# Designing a minibinder for a Nanoarchaeota DUF192 protein

How can a small helical protein cover a patch of exposed aromatic and aliphatic side chains while accommodating the charges and backbone polar groups around it? That is the problem posed by this site on a DUF192 domain-containing protein from Nanoarchaeota.

Target sequence: MDIQNSRNKIYVLRGIKASIGVMFKKIKEGEIYVLDLGKEKFEIIHTFFCLKPLDIVILDEKLNIIEVHRKVPPFRFIFPKKSFRYVVEGINLDIDRISEEVQSSLVS

Starting binder, 84 residues in three helices: ELSAEVVIEAARELIRRLRSNKALADYFEEEEAEESIERNAEALQEALRRNPAPAALYAALALAHLERLLRIIEEAEEEEEEEQ

Folding the sequences together gives this model.
């Protein structure tokens, strides 16, 4: 049970680590990075210096999904249409469960 | 004209600053960072050859982002010094 239930590891990045995001990291399937910008704002999202195509899910402060981008290759930009607070990055993300998983990771 | 080398040098500077910061030094593995530099350099060089104008825009935005990150790190280091 624990081994199978712990296949996804969620990392919440804040401050400067959220600004760096997953640059320079080789992300593995089962790892989910939640970049918490601290407040809703407009930012350009990029995949510079990423090693693999990534699923990128953009959430507002209430954890509503604003945009979903699947298999974004390295060396790309995303220009979100609305302000947002959270960027969830990973490989083969389960979109139907993202809001729940993020909410759980933010609540202690 | 903006080149891949300029962007890559900025990325190497960012890596150097991250490694010199005790709170951030463990943020990435050195081999993974070098691999990401090499692959992004190759991709950018190819993009500049195939589609120069869009690729130059991407390179400029990447450089601006890297310089912004360097400034954020510098400001954080200055704030720590003032508190000491």
């Amino acid at each position: 049970m624990d081994i199978q239930n712990s296949r996804n590891k969620i990392y919440v990045l804040r401050g400067i680590k959220a600004s760096i995001g997953v640059m320079f990291k080789k992300i593995k399937e089962g790892e989910i990075y939640v970049l918490d910008l601290g407040k809703e704002k407009f930012e350009i999202i990029h995949t510079f210096f990423c090693l693999k195509p990534l699923d990128i899910v953009i959430l507002d402060e209430k954890l509503n999904i604003i945009e979903v981008h699947r298999k974004v290759p390295p060396f790309r930009f995303i220009f979100p249409k609305k302000s947002f607070r959270y960027v969830v990055e990973g490989i083969n993300l389960d979109i139907d469960r993202i809001s729940e998983e993020v909410q759980s990771s933010l609540v202690s | 004209e903006l080149s891949a080398e300029v962007v890559i040098e900025a990325a190497r500077e960012l890596i150097r600053r991250l490694r010199s910061n005790k709170a951030l030094a463990d943020y990435f593995e050195e081999e993974e960072a070098e691999e990401s530099i090499e692959r992004n350099a190759e991709a950018l060089q190819e993009a500049l050859r195939r589609n120069p104008a869009p690729a130059a825009l991407y390179a400029a935005l990447a450089l601006a982002h890297l310089e912004r990150l360097l400034r954020i790190i510098e400001e954080a280091e200055e704030e720590e010094e003032e508190e000491q």

All structures and outcomes here are computed, and none has been tested by experiment. Edits are made to the binder, and each variant is compared with the reference, the best design so far.

## L18->D + E32->K + L66->Y

What effect do these edits have on binding? Predicted binding suffers greatly. In the reference, L18 touches target I20, L66 touches target F49, and E32 hydrogen-bonds to the backbone of target K26. The variant has no reliable pose, so the damage cannot be traced.

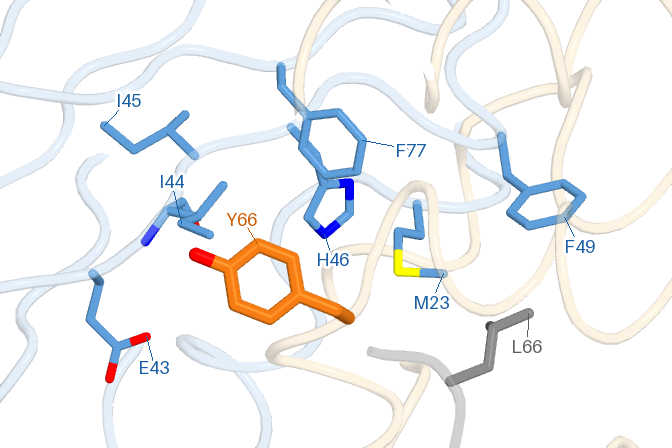
L66->Y, overlaid on the reference pose near target M23, H46 and F49, with the old side chain gray, the new orange and the target blue. Here and below, any dashes link polar atoms that lie close in one sampled model; the discussion ignores those that don't recur across predictions.

## A47->L + Y58->Q

How is the bound state affected? Its modelled stability is essentially unaltered. Neither residue at 47 holds a steady contact. In helix 3, glutamine only grazes target F75 and F77, where tyrosine packs, so that ring seems dispensable here.

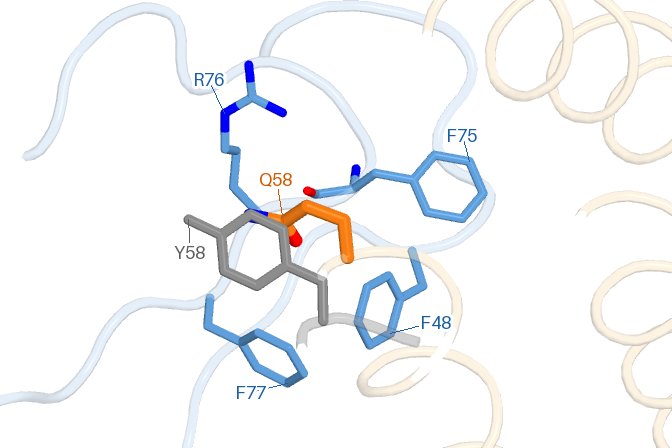
Y58->Q beside target F75, R76 and F77.

## I15->K + A62->V

Does this pair bring stronger binding? No, predicted binding roughly matches the reference. K15 in helix 1 still lies against target F24, probably using its hydrocarbon stem. V62 adds target F75 to alanine's contact with target F48, without net benefit.

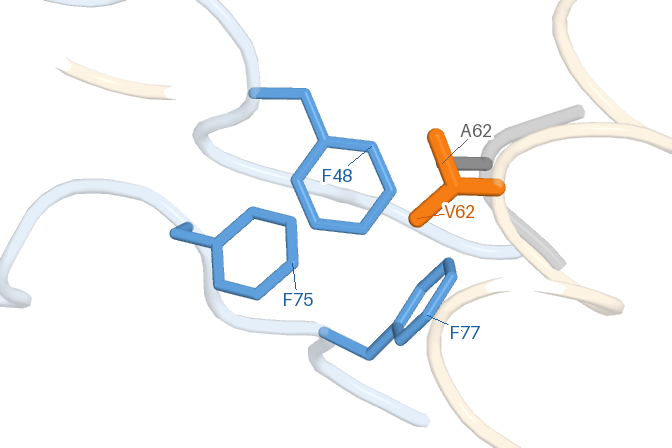
A62->V beside target F48, F75 and F77.

## E32->I + S36->A

What do these helix 2 edits do to binding? It is computed to stay about the same. I32 trades glutamate's hydrogen bond for packing on target K25 and K26, and A36 adds target F49 to serine's contacts. Binder E35 loses its salt bridge to target K26, so gains and losses may cancel.

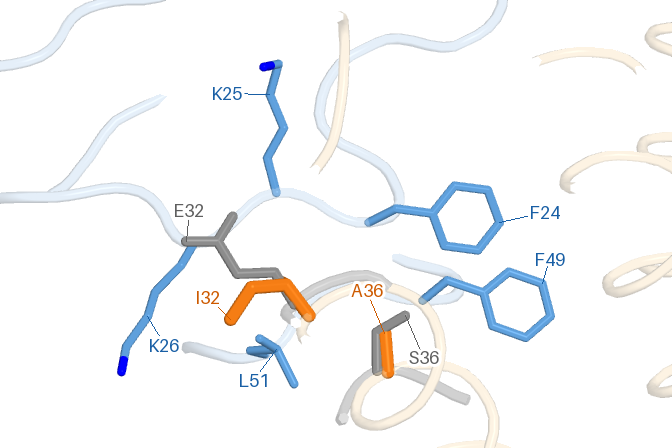
E32->I + S36->A among target F24, K25, K26, F49 and L51.

## Y27->F + F28->V

What is the impact on the bound state? It is predicted to be stabilised, and this variant becomes the reference. In the loop after helix 1, F27 gives up tyrosine's hydrogen bond to target G21 but keeps its packing on target L13, K17, I20 and K25. V28 makes less contact with target F24, while binder H65 gains target M23. Smaller side chains may let the binder settle differently.

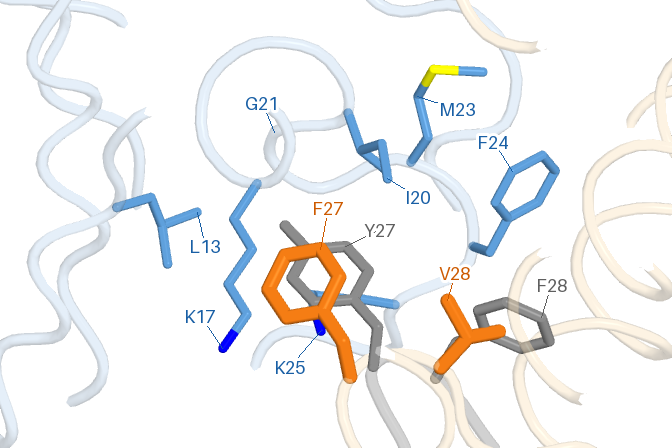
Y27->F + F28->V near target L13, K17, I20, F24 and K25.

## S36->A + A43->Y

Is binding any stronger with these edits? No, it is expected to be about equal. A36 stays against target F24 and L51, and losing serine's hydrogen bond to the backbone of target F49 appears to cost little. Neither residue at 43 finds a lasting partner.

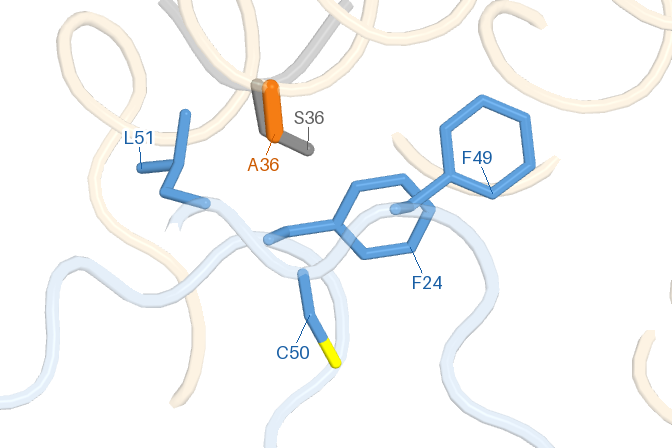
S36->A beside target F24, F49 and L51.

## E32->I + A33->G

How does binding respond to this pair? It suffers in the prediction. I32 again replaces a hydrogen bond with packing, while residue 33 only brushes target F24 either way. Since I32 is tolerated alongside A36, glycine loosening helix 2 is a plausible cause.

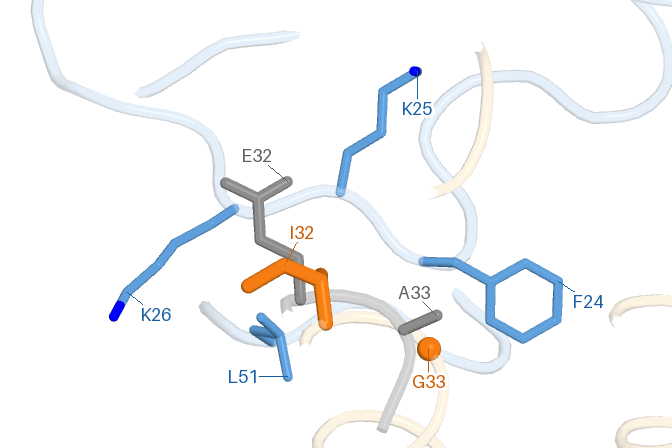
E32->I + A33->G near target F24, K25 and K26.

## E32->K + N40->P

What happens to the bound state? It is greatly destabilised in the model. K32 loses the hydrogen bond to target K26 and sets one positive charge beside another. P40 loses asparagine's bonds to the backbone of target F49 and C50, and proline probably distorts helix 2.

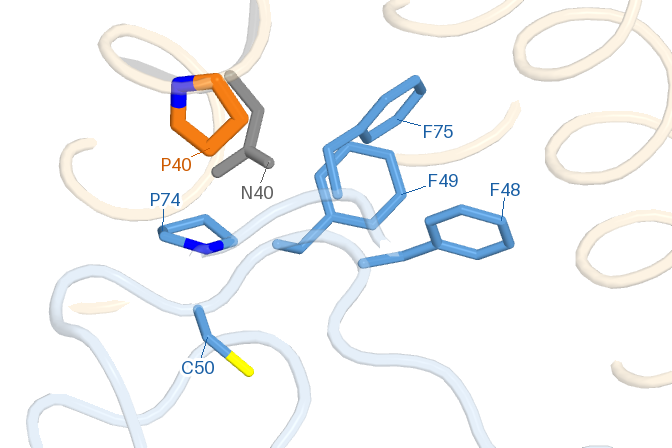
N40->P beside target F48, F49 and C50.

## R39->A + N40->A + I72->L

Does this trio strengthen binding? Yes, stronger binding is predicted, and all three edits carry forward. A39 largely withdraws from target L51, as L72 does from target I16. A40 stays on target F49 without asparagine's hydrogen bonds, so their loss alone is unlikely to explain the proline result. The contacts do not account for the gain, though alanine suits both a helix and a nonpolar surface.

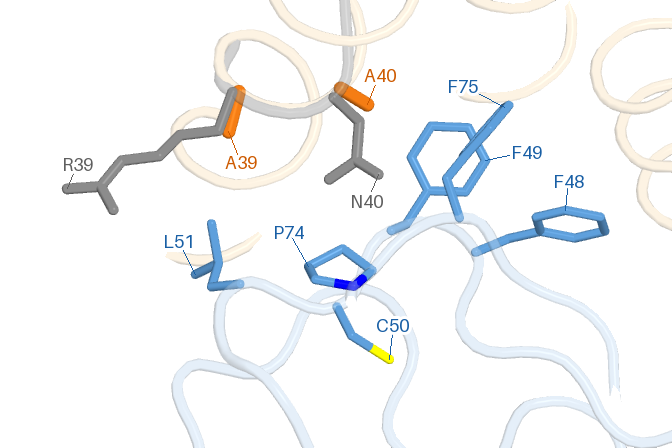
R39->A + N40->A near target F49, C50, L51 and F75.

## I15->V + L69->V

What effect do two valines have on binding? Predicted binding improves, giving a new reference. V15 keeps the contact with target F24. In helix 3, V69 retains target S19 and exchanges target M23 for I20. Shorter side chains may fit more snugly, but neither edit is tested alone.

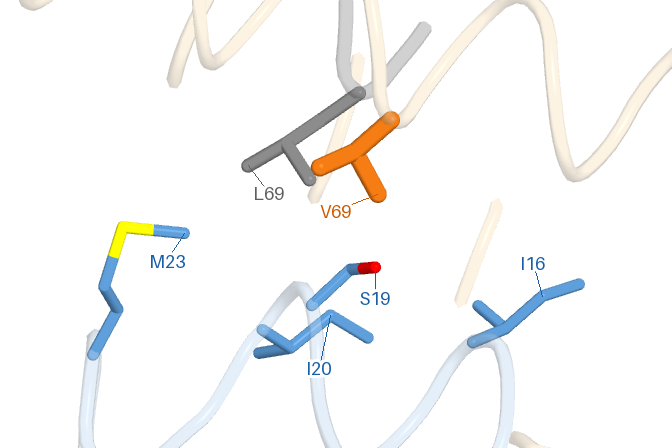
L69->V among target I16, S19, I20 and M23.

## E35->R + A62->L

How would you describe the impact on the bound state? It is computed to be stabilised, and both edits are kept. Where alanine touches only target F48, L62 also reaches target H46 and F49. R35 forfeits the salt bridge to target K26, but binder E29 now forms a backbone hydrogen bond with target F24 and packs on target K25. Fuller packing and the better-seated loop may outweigh the lost charge pair.

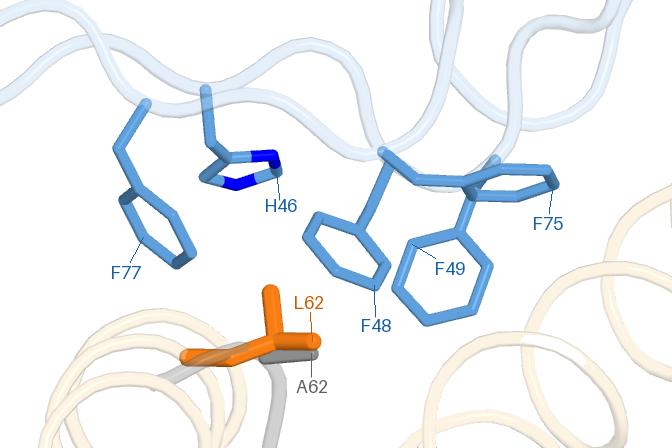
A62->L beside target H46, F48 and F49.

## F27->W + E29->R

Do these loop edits bring stronger binding? No, predicted binding weakens. W27 keeps phenylalanine's contacts and adds target Y33 and a hydrogen bond to target G21. R29, however, loses glutamate's hold on target F24, K25 and K26, which is the likelier cause.

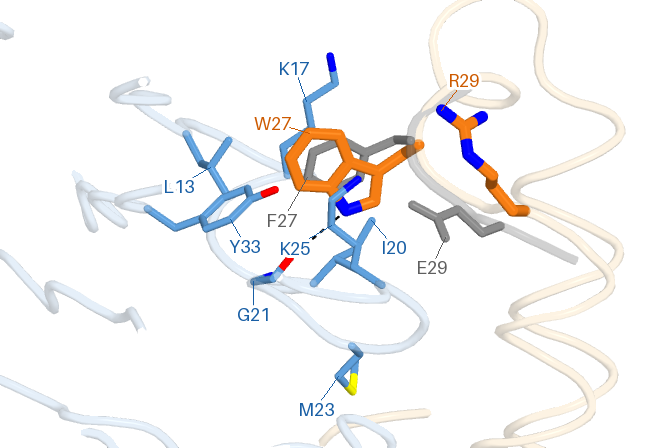
F27->W + E29->R near target I20, G21, K25 and Y33.

## E29->K + A39->F + L61->I

What do these edits do to binding? It suffers in the model. K29 loses the same loop contacts as arginine, and F39 exchanges target F75 for L51 and P74. Of leucine's partners, target I44, F77 and F79, I61 keeps only F77. Any of these changes could contribute.

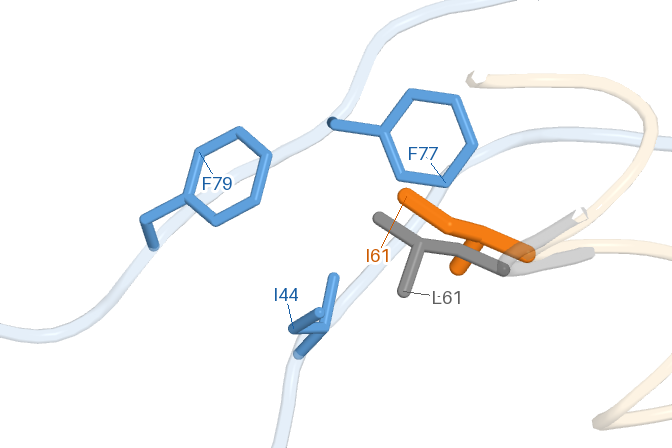
L61->I beside target I44, F77 and F79.

## E32->R + I73->A

How does the bound state fare? It is predicted to be greatly destabilised. R32 keeps target K26 but loses K25, and binder E29 lets go of that loop, suggesting charge repulsion. A73 also gives up most of isoleucine's contact with target I16.

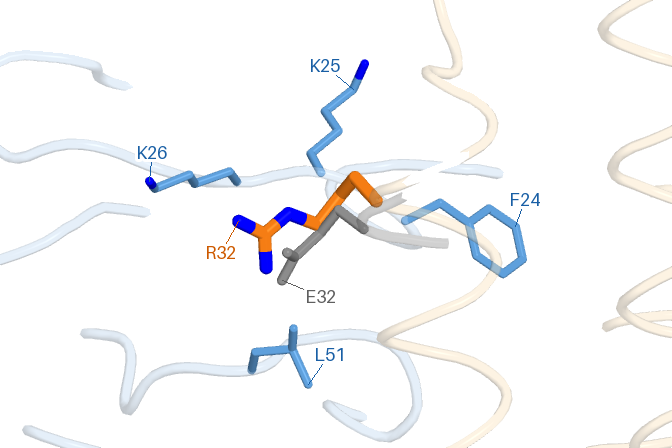
E32->R near target F24, K25 and K26.

## L18->F + A23->V

Does added bulk here strengthen binding? No, computed binding is about level with the reference. F18 stays on target I20 and swaps target F24 for I16, apparently an even trade. Residue 23 only skims target K17 in either form.

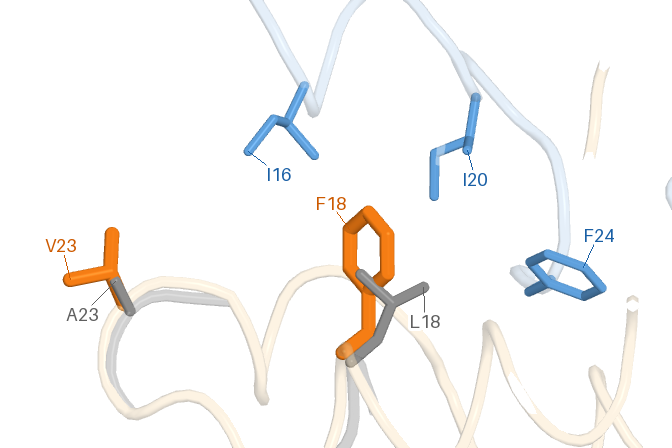
L18->F + A23->V near target I16, I20 and F24.

## L24->K + E29->N + L72->I

What is the effect of this trio on binding? Predicted binding declines. K24 loses most of leucine's packing on target I16 and K17. N29 keeps the backbone bond to target F24 but loses target K25 and K26. Both losses are plausible causes, while residue 72 stays on target I16.

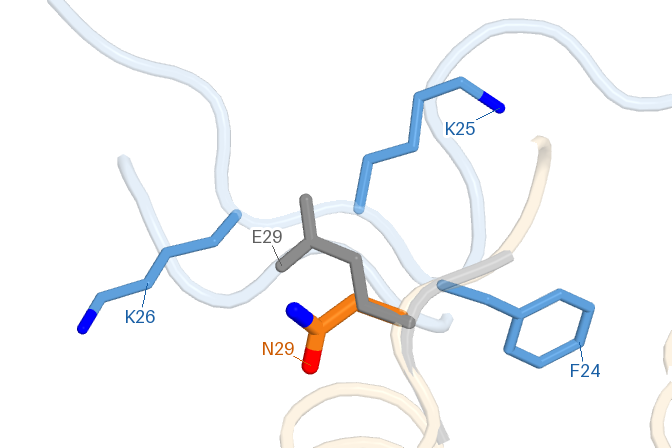
E29->N beside target F24, K25 and K26.

## V69->L + A76->E

What do these helix 3 edits do to the bound state? Its modelled stability falls sharply. L69 returns from target I20 to M23, and E76 presses a charge against nonpolar target I16, which alanine hardly reaches. Distant contacts with target I44, F75 and F79 also disappear, suggesting that the binder shifts.

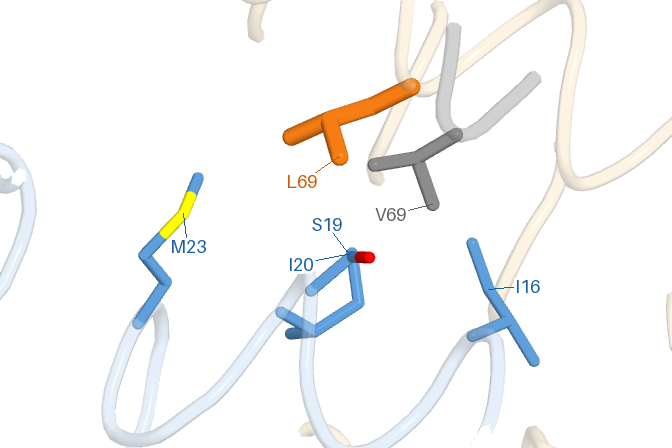
V69->L among target I16, S19, I20 and M23.

## L14->Y + E29->F

Do these aromatic rings bring stronger binding? No, binding is predicted to weaken greatly. Y14 in helix 1 adds target M23 to leucine's contact with F24, perhaps crowding the interface. F29 keeps the backbone bond to target F24 but loses packing on target K25 and the hydrogen bond to K26.

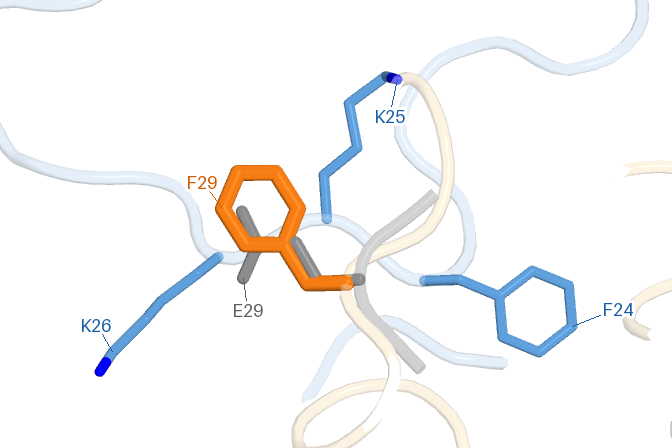
E29->F beside target F24, K25 and K26.

## What the target wants

The best design carries I15->V + Y27->F + F28->V + E35->R + R39->A + N40->A + A62->L + L69->V + I72->L, and its predicted binding is far better than at the start.

Final sequence: ELSAEVVIEAARELVRRLRSNKALADFVEEEEAERSIEAAAEALQEALRRNPAPAALYAALLLAHLERVLRLIEEAEEEEEEEQ

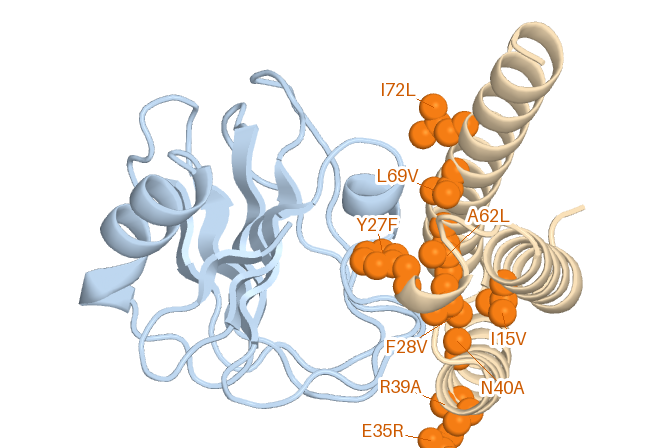
The final complex, with the target pale blue, the binder pale orange and side chains that differ from the start as orange spheres.

The predictions favor a largely nonpolar face, although edits come in groups and individual preferences remain inferences. Binder L14, V15, L18 and V28 surround target F24, while I37, A40, L62 and L66 cover target F49. Binder L61 spans target I44, F77 and F79. Along the target's helix, the favored set is aromatic F27, short V69 and aliphatic L24, L72 and I73.

The models also favor glutamate at binder positions 29 and 32, beside target K25 and K26. Every variant replacing E29 fares worse, and every one with a positive charge at 32 fares far worse. Binder H65 hydrogen-bonds to target H46, and R68 pairs with target E43, though neither is tested by an edit. Beyond guarding these features, the predictions favor avoiding proline or glycine within helix 2 and new charges against target I16.